# A Minibinder Against a Helix-Turn-Helix Domain Protein, Step by Step

The target is the helix-turn-helix domain protein from Desulfocurvibacter africanus.

Target sequence: MSAPTTKHQVVEHEGKTLYVLVPVEEYRELERLRAGEEPTYPHEVVERLTEGKSLVRAWREYRGLTQEDMATRLGITIPAYQRMEQPGRNLRLGTLKRLAKALEVRVDHLILDDDEDEDAA

Starting binder sequence: SNKVEVLGVKIRIEKTEDGILFRFLIRKKRGKKELEQEIDLYFSKKDSKNEAKKKAFKTLAIILKIIEQ

Predicted structure:
Amino acid sequence: MSAPTTKHQVVEHEGKTLYVLVPVEEYRELERLRAGEEPTYPHEVVERLTEGKSLVRAWREYRGLTQEDMATRLGITIPAYQRMEQPGRNLRLGTLKRLAKALEVRVDHLILDDDEDEDAA
Amino acid sequence: SNKVEVLGVKIRIEKTEDGILFRFLIRKKRGKKELEQEIDLYFSKKDSKNEAKKKAFKTLAIILKIIEQ
């Protein structure tokens, strides 16, 4: 299912699309649809976040997985997994991708907006 | 049933000129009707990002309890 679909002109360089030309009315509709691309968190995950749990832990508990289950899925030790699950951990994108696969969620479900700038500390 | 059930929450955190904005888009259901409710919480720069986050989620927890009553 796709919202408005029209042919759009693109500008490419070296096989990469750099620009897409979009009529202004369609651009405004795309802006409204952007909110639908934001991650949706089940109520149970949100409750765990309100208790101070990390996103990774919240999703793990939502999935009914133990820390041992996660460690096995990731091919690491339980203590190594436990460190990844701690609140406030700055996890690299590669690690987040592995976690997302193991938790059966999208990578963006493990990111609360703009956390890449946490490396400034 | 006339009870309101929270289906999920979309969360957007935006840095603003004077602070930080938490926008929660709460998807809820009564019978077969699905509705969305937007809650915007603004925090000044006096709060650290972590402090604002704690307050925002504490506030969200209260709002979700009210919605489900």

Every structure and outcome here is computed, not measured, and no experiment has confirmed any of them.

## Step 1: Glu14 to Phe and Ala61 to Pro

Each step changes the parent, meaning the best design so far; here that is the starting binder. Glu14 sits on the binder's first strand and has no steady contact with the target. Ala61 sits on the binder's helix, where its small side chain rests against the target's Thr50.

With Glu14 to Phe and Ala61 to Pro in place, the binder is predicted to underperform the parent, which stays as it was. The model no longer places either new residue reliably against the target. Proline is a poor fit inside a helix, so Ala61 to Pro may disturb the surface that carries the neighboring contacts. Phe14 changed at the same time, however, and its share of the loss is unknown.

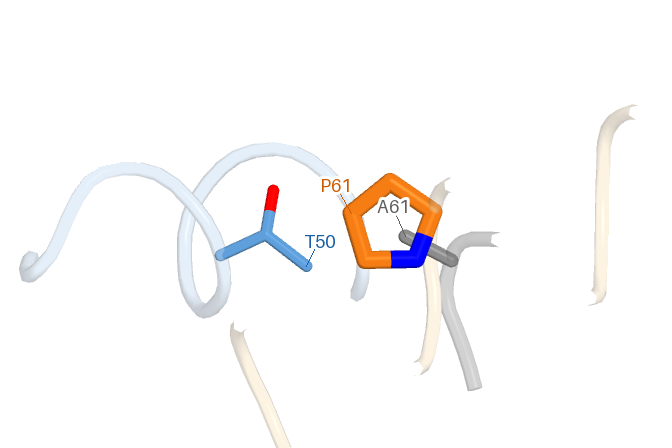
Ala61 to Pro on the binder, with the old side chain in gray, the new one in orange and the target's Thr50 in blue. The close-ups each come from a single predicted structure, whose polar contacts are dashed; some don't hold up in repeat predictions, and the text doesn't count them.

## Step 2: Ile11 to Ala and Ile13 to Leu

Both residues lie on the binder's first strand. Ile11 packs against the target's Tyr41 and Leu112, bridging two loops, while Ile13 packs against the target's Asp113. The first change removes most of a greasy side chain; the second keeps the size and only moves the branch.

Tried together, Ile11 to Ala and Ile13 to Leu lower binding to the target, per the model, and the parent is kept. Neither new residue has a dependable position at the interface. A likely contributor is the bulk lost at position 11, since alanine has little surface to offer Tyr41 and Leu112. The pair was not separated, so Leu13 may matter too.

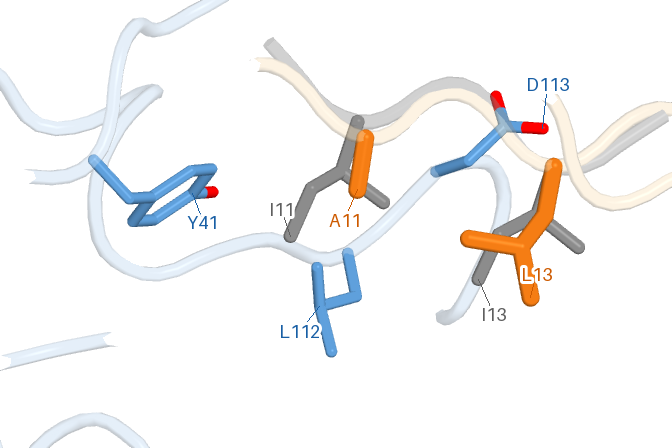
Ile11 to Ala and Ile13 to Leu, laid onto the earlier design's pose, near the target's Tyr41, Leu112 and Asp113.

## Step 3: Lys10 to Trp and Leu25 to Tyr

Lys10, on the first strand, lies against the target's Thr40 in the loop before the target's helix. Leu25, on the binder's second strand, has no steady target contact. Both changes bring in large aromatic rings.

Relative to the parent, Lys10 to Trp with Leu25 to Tyr is likely detrimental to binding the target, as the model sees it, so the parent carries on unchanged. The predicted complex is too uncertain to show what either ring touches. Tryptophan gives up lysine's positive charge close to an acidic residue, the target's Glu38, which may count against it. The contacts cannot say how much Tyr25 adds.

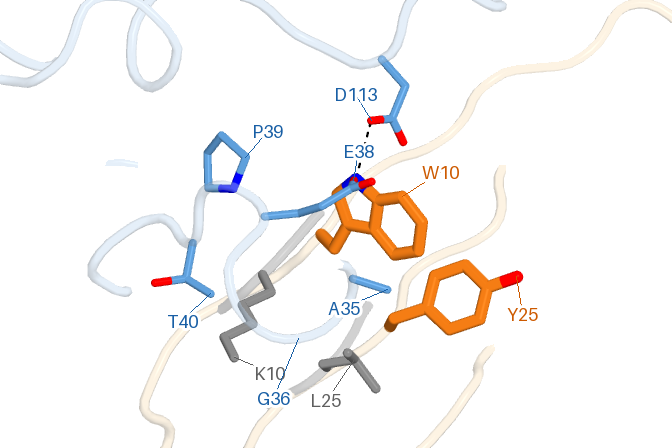
Lys10 to Trp and Leu25 to Tyr, with the target's Glu38, Pro39, Thr40 and Asp113 among the residues drawn.

## Step 4: Gly8 to Ala, Ile11 to Lys and Arg12 to Ile

Three first-strand positions change. Gly8 only grazes the target's Thr40, Tyr41, Pro42 and His43. Ile11 packs on the target's Tyr41 and Leu112. Arg12 forms a salt bridge with the target's Glu38, although the target's Arg34, of like charge, is close by.

Put simply, the model expects Gly8 to Ala, Ile11 to Lys and Arg12 to Ile to make this binder stick to the target less tightly. The parent remains. None of the three replacements settles into a trustworthy pose. The chemistry suggests a double mismatch: a charge arrives where the target offers Tyr41 and Leu112, and a greasy side chain replaces the partner of Glu38. Which change costs more is not resolved.

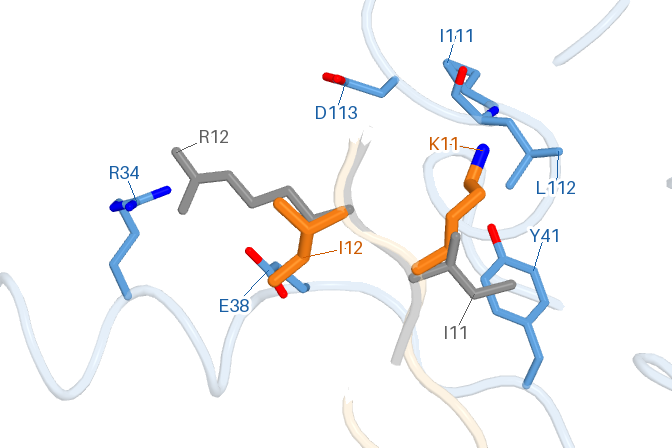
Ile11 to Lys and Arg12 to Ile, laid onto the earlier design's pose, near the target's Arg34, Glu38, Tyr41 and Leu112.

## Step 5: Ile11 to Thr and Leu60 to Met

Ile11 again starts from its packing against the target's Tyr41 and Leu112. Leu60, on the binder's helix, packs against Val46 on the target's helix. Threonine is smaller and more polar than isoleucine; methionine stays greasy but is more flexible than leucine.

For Ile11 to Thr with Leu60 to Met, the predicted affinity is flagged down, and the parent is retained. The new contacts cannot be read with confidence. Threonine probably covers Tyr41 and Leu112 less well than isoleucine. That fits the losses with alanine and lysine here, though all three came with other changes.

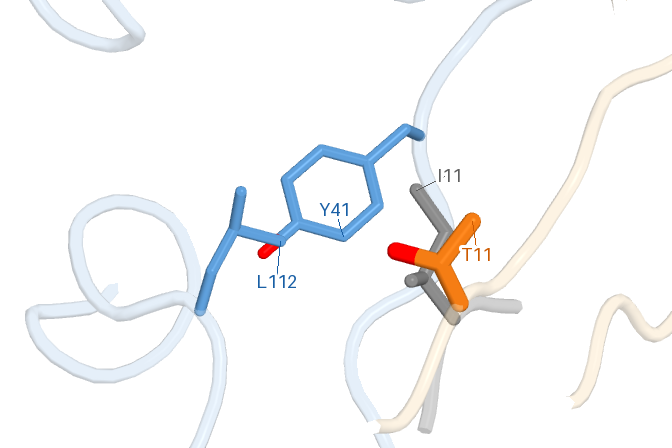
Ile11 to Thr, laid onto the earlier design's pose, beside the target's Tyr41 and Leu112.

## Step 6: Lys10 to Leu and Arg12 to Tyr

Lys10 lies against the target's Thr40, and Arg12 pairs with the target's Glu38 while sitting near the target's Arg34. This step removes both positive charges from the binder's strand.

With Lys10 to Leu and Arg12 to Tyr in place, the binder is predicted to fall short of the parent, which is not replaced. Where the two side chains end up is unclear. The loss of positive charge facing Glu38 is a reasonable suspect, because neither leucine nor tyrosine can form a salt bridge. The step does not divide the blame between positions 10 and 12.

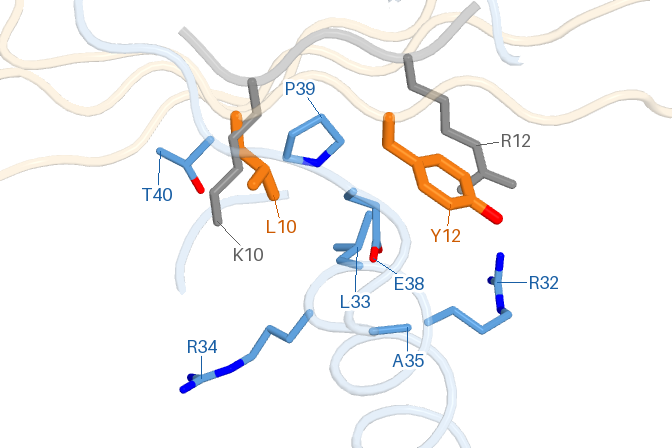
Lys10 to Leu and Arg12 to Tyr, with the target's Arg34, Glu38, Pro39 and Thr40 among the residues drawn.

## Step 7: Gly8 to Tyr, Lys10 to Leu and Arg27 to Tyr

Gly8 skims the target's loop from Thr40 to His43, Lys10 rests on Thr40, and Arg27, on the binder's second strand, makes only slight contact with Thr40. Leu10 returns here in new company, with Arg12 left alone.

Trying Gly8 to Tyr, Lys10 to Leu and Arg27 to Tyr leaves binding to the target about steady, per the model, and the parent is kept. Tyr8 now packs on the target's Tyr41 and Pro42, and Leu10 reaches Glu38 as well as Thr40. Tyr27 touches no more than Arg27 did. Meanwhile Arg12 loses its packing on Glu38. Gains and losses may cancel, so extra contact alone does not ensure a better prediction.

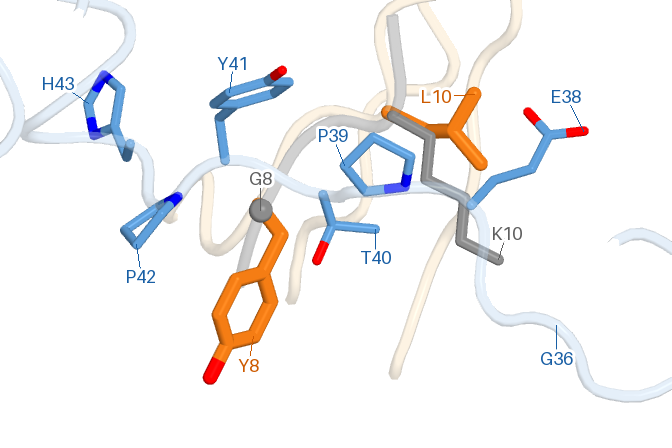
Gly8 to Tyr and Lys10 to Leu, near the target's Glu38, Thr40, Tyr41 and Pro42.

## Step 8: Lys49 to Arg and Leu64 to Phe

Both positions are on the binder's helix. Lys49 forms a salt bridge with the target's Asp115, in an acidic stretch. Leu64 makes only light contact with the target's His43 and Val46. One change keeps the charge; the other trades a greasy side chain for an aromatic ring.

Relative to the parent, Lys49 to Arg with Leu64 to Phe is likely strongly beneficial for binding the target, according to the model. This design becomes the new parent. Arg49 pairs with both Asp113 and Asp115, and Phe64 packs firmly on His43, Val46 and Glu47. A larger nonpolar surface at 64 and a wider charge pairing at 49 could both help, but they arrive together, so neither can claim the gain.

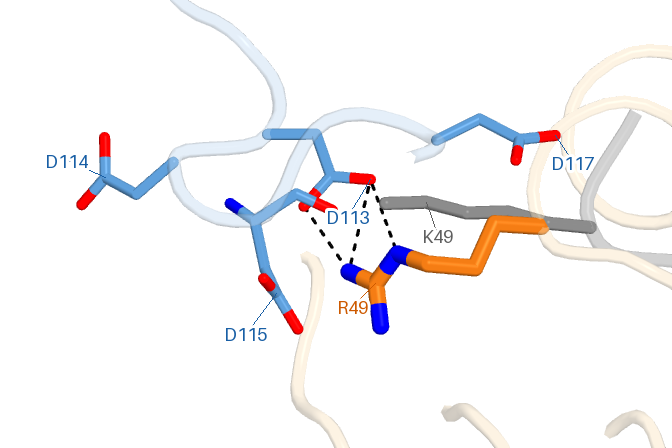
Lys49 to Arg, facing the target's Asp113, Asp114, Asp115 and Asp117.

## Step 9: Arg12 to Val, Phe57 to Gln and Glu68 to Asp

Arg12 holds its salt bridge with the target's Glu38. Phe57, on the binder's helix, packs on the target's Leu49, Thr50 and Leu112. Glu68, near the end of that helix, hydrogen-bonds to His43 but sits close to the like-charged Glu47.

Put simply, the model expects Arg12 to Val, Phe57 to Gln and Glu68 to Asp to make this binder stick to the target much less tightly. The parent stands. No reliable placement emerges for the new side chains. Polar glutamine is likely a weak substitute for an aromatic ring beside Leu49 and Leu112, while valine cannot pair with Glu38. Three changes at once leave their individual costs open.

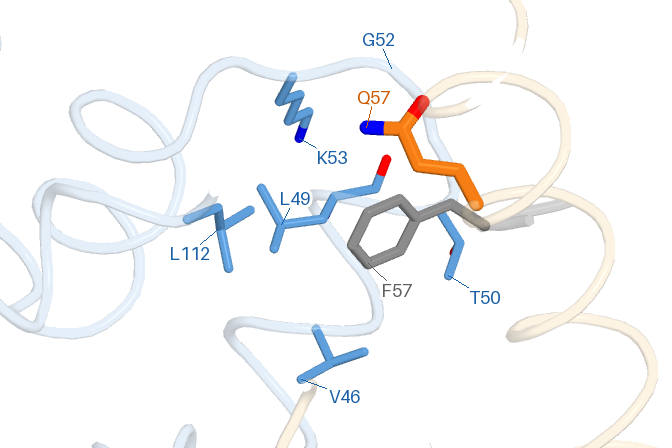
Phe57 to Gln, laid onto the earlier design's pose, near the target's Val46, Leu49, Thr50 and Leu112.

## Step 10: Phe64 to Gln and Glu68 to Arg

Phe64 packs on the target's His43, Val46 and Glu47. Glu68 bonds to His43 while facing the negative charge of Glu47; arginine would reverse the charge at that spot.

For Phe64 to Gln with Glu68 to Arg, the predicted affinity is flagged far down, so the parent is unchanged. Arg68 does gain a salt bridge with Glu47, yet Gln64 only brushes His43 and Val46. Losing the nonpolar ring at 64 is a plausible reason, and the new charge pair evidently does not make up the deficit.

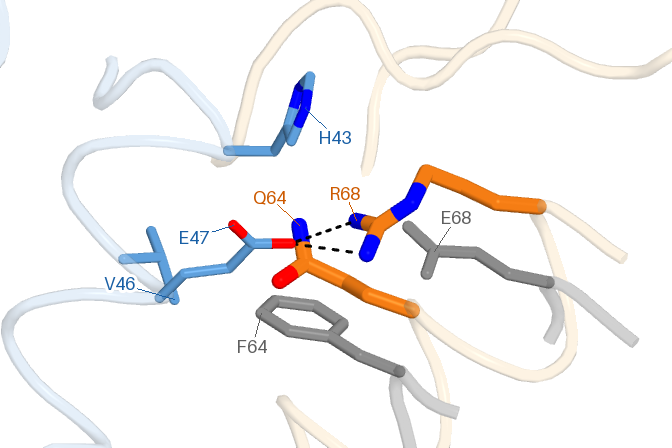
Phe64 to Gln and Glu68 to Arg, near the target's His43, Val46 and Glu47.

## Step 11: Val9 to Glu and Phe57 to Met

Val9, on the first strand, uses its backbone to hydrogen-bond with the backbone of the target's Tyr41, and its side chain packs on Val46. Phe57 packs on the target's Leu49, Thr50 and Leu112.

With Val9 to Glu and Phe57 to Met in place, the binder is predicted to underperform the parent, which remains the reference. Glu9 keeps the backbone bond and adds contacts with His43, including a hydrogen bond. Met57 loses Leu112. The whole pose also shifts, bringing Ile11 onto Val46, and Leu60 and Phe64 onto Thr50. Methionine lacks phenylalanine's ring, which may explain part of the loss, but the shift blurs the comparison.

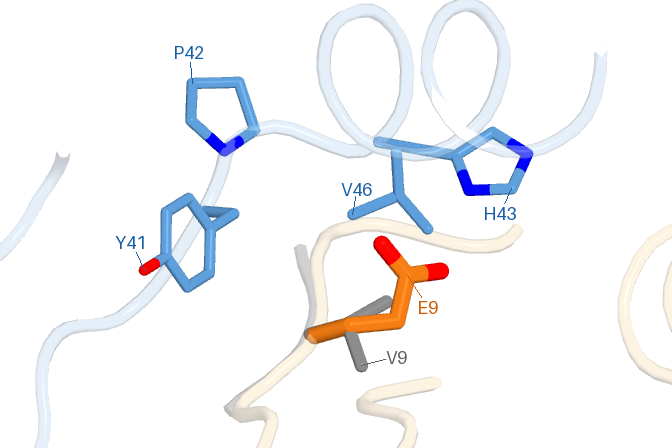
Val9 to Glu, near the target's Tyr41, Pro42, His43 and Val46.

## Step 12: Gly8 to Asp and Val9 to Thr

Gly8 has only faint contact with the target's loop from Thr40 to His43. Val9 offers the backbone bond to Tyr41 and side-chain packing on Val46. Both changes make this part of the strand more polar.

Trying Gly8 to Asp with Val9 to Thr raises binding to the target, per the model, and this design becomes the parent. Asp8 packs on Thr40 and Pro42. Thr9 keeps the backbone bond but gives up Val46. Elsewhere, Lys10 gains Glu38, Leu60 gains Thr50, and Arg12 comes near Arg34. The fuller contact at 8 may help, though the contacts do not separate its effect from that of Thr9.

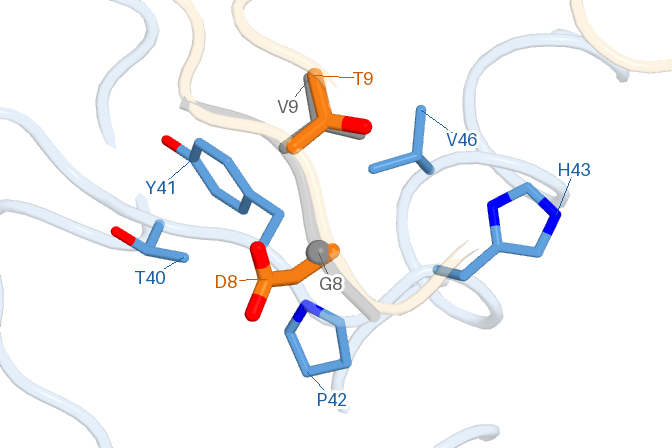
Gly8 to Asp and Val9 to Thr, near the target's Thr40, Tyr41, Pro42 and Val46.

## Step 13: Arg12 to Tyr, Ile13 to Gly and Lys53 to Gln

In this parent, Arg12 packs on the target's Glu38 near Arg34, and Ile13 packs on Leu112 and Asp113. Lys53, on the binder's helix, has no steady target contact.

Relative to the parent, Arg12 to Tyr, Ile13 to Gly and Lys53 to Gln are together likely detrimental to binding the target, by the model's estimate. The parent holds its place. Tyr12 still packs on Glu38, Gly13 keeps only a backbone bond with Leu112, and Gln53 newly packs on Leu112. Lys10 loses Glu38. Glycine has no side chain to cover Leu112, a likely but unisolated cost.

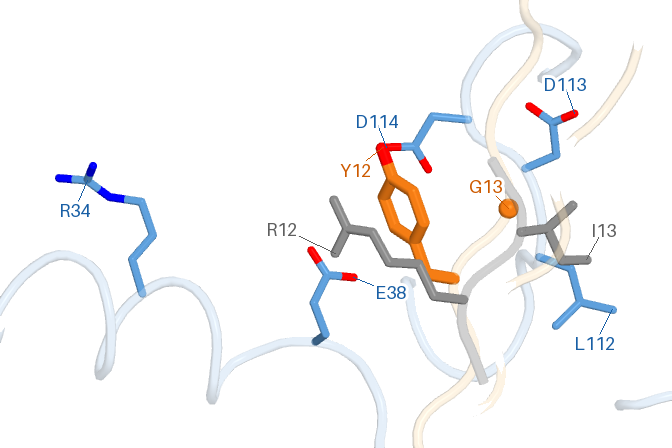
Arg12 to Tyr and Ile13 to Gly, near the target's Arg34, Glu38, Leu112 and Asp113.

## Step 14: Asp8 to His and Arg12 to Lys

Asp8 packs on the target's Thr40 and Pro42. Arg12 packs on Glu38, with Arg34 nearby. The second change preserves the positive charge, unlike the earlier replacements at position 12.

Put simply, the model expects Asp8 to His and Arg12 to Lys to make this binder stick to the target about as before, and the parent is kept. His8 retains Thr40 but not Pro42. Lys12 packs on Glu38 and forms a salt bridge with it, while Lys10 loses its own contact there. Keeping a positive charge at 12 probably helps preserve the match to Glu38.

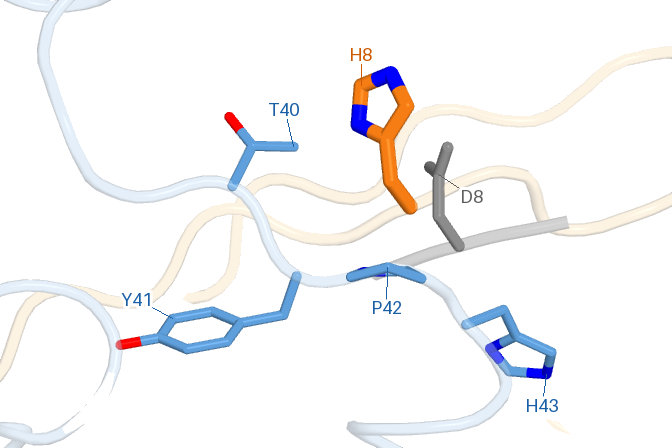
Asp8 to His, near the target's Thr40, Tyr41, Pro42 and His43.

## Step 15: Val6 to Ile, Ile13 to Val and Lys53 to Gln

Val6 packs on the target's His43, and Ile13 on Leu112 and Asp113. Lys53 has no steady contact. The strand changes are small adjustments between branched, greasy side chains, and Gln53 reappears in a new combination.

For Val6 to Ile, Ile13 to Val and Lys53 to Gln, the predicted affinity is flagged up, and this design becomes the parent. Ile6 and Val13 keep the contacts of their predecessors, Gln53 just reaches Leu112, and Arg12 is no longer noted close to Arg34. The contacts hardly change, so they do not explain the gain.

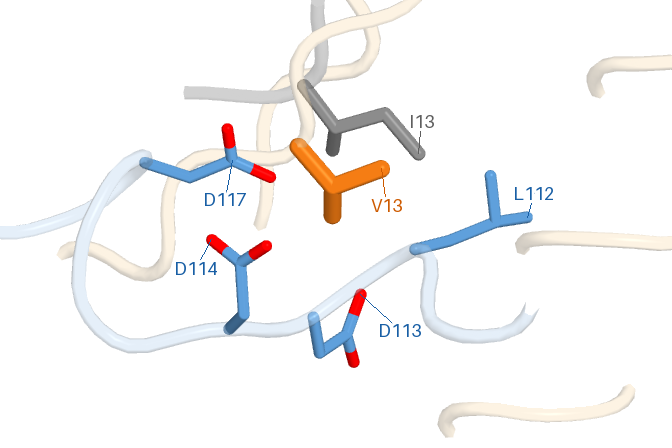
Ile13 to Val, near the target's Leu112, Asp113, Asp114 and Asp117.

## Step 16: Leu7 to Glu, Glu34 to Pro and Ala61 to Gly

Leu7 bonds to His43 through its backbone. Glu34, on the binder's third strand, has no steady target contact, and Ala61 packs on Thr50.

With Leu7 to Glu, Glu34 to Pro and Ala61 to Gly in place, the binder is predicted to roughly match the parent, which is not replaced. Glu7 keeps the backbone bond, as might be expected when only the side chain differs. Pro34 remains clear of the target, and Gly61 has just a faint contact with Thr50.

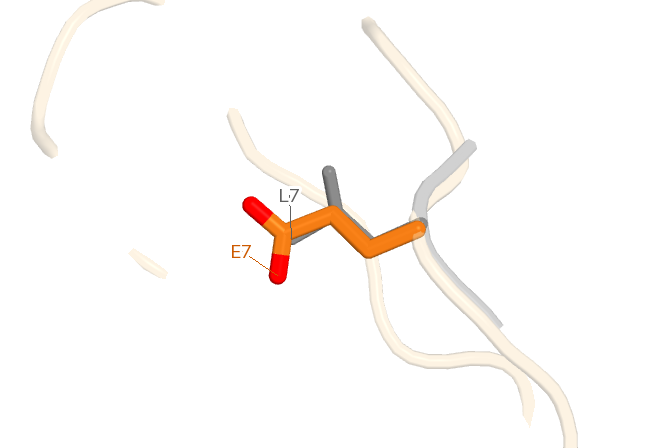
Leu7 to Glu, with no target residue close enough to be drawn.

## Step 17: Ile20 to Val, Gln53 to Tyr and Phe64 to Tyr

Ile20, on the second strand, lightly meets the target's Asp113, and Gln53 lightly meets Leu112. Phe64 packs on His43, Val46 and Thr50. Tyrosine at 64 keeps the ring but adds a polar hydroxyl.

Trying Ile20 to Val, Gln53 to Tyr and Phe64 to Tyr lowers binding to the target sharply, per the model, and the parent stays. Tyr53 actually gains packing on Leu112 and Asp113, plus a side-chain hydrogen bond to Asp113's backbone. Val20 loses its slight contact, and Tyr64 loses Thr50. The added polarity at 64 may be unwelcome, but the contacts do not account for so large a drop.

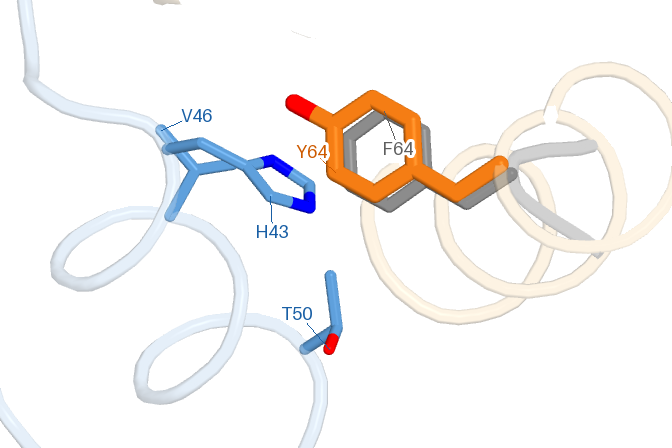
Phe64 to Tyr, near the target's His43, Val46 and Thr50.

## The best design

The overall best is the design from step 15, predicted to bind far better than the starting binder. It carries Val6 to Ile, Gly8 to Asp, Val9 to Thr, Ile13 to Val, Lys49 to Arg, Lys53 to Gln and Leu64 to Phe.

Final binder sequence: SNKVEILDTKIRVEKTEDGILFRFLIRKKRGKKELEQEIDLYFSKKDSRNEAQKKAFKTLAIIFKIIEQ

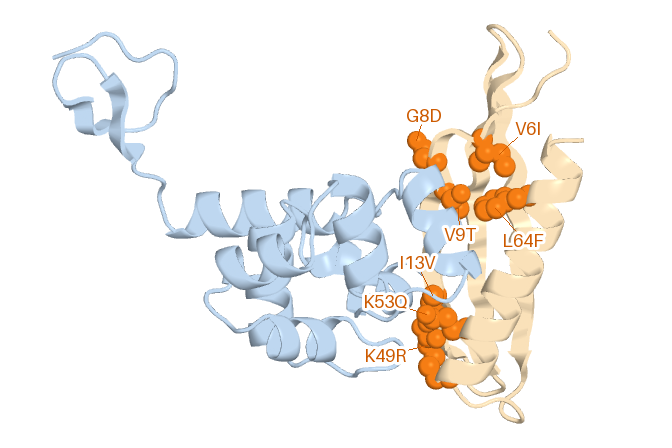
The whole final complex, with the target in pale blue, the binder in pale orange and the side chains that differ from the start as orange spheres.

## What this target wants from a binder

The predictions favor a binder whose first strand lines the target's loop from Glu38 to His43 and whose helix covers the target's helix from His43 to Thr50.

On the binder's helix, positions 57 and 64 favor phenylalanine. Glutamine or methionine at 57, and glutamine or tyrosine at 64, appear only in designs that fall, though always beside other changes. Leucine at 60 and a small residue at 61 suit Val46 and Thr50; glycine at 61 is tolerated in its combination, while proline appears in a losing one. Arginine at 49 suits the acidic stretch around Asp113.

On the strand, position 11 favors isoleucine against Tyr41 and Leu112: alanine, lysine and threonine all sit in weaker designs. Position 12 favors a positive charge facing Glu38, since lysine holds level while isoleucine, valine and tyrosine accompany losses. Position 13 appears to suit valine, and position 6 isoleucine. Aspartate at 8 and threonine at 9 come in together, so their separate value is uncertain. Backbone bonds from positions 7 and 9 to His43 and Tyr41 survive side-chain changes.

The main things to avoid are polar replacements for the helix's aromatic rings, loss of greasy bulk at position 11 and loss of positive charge at position 12. A new contact is no guarantee either: arginine at 68 and tyrosine at 53 both gain partners in designs predicted to bind far worse.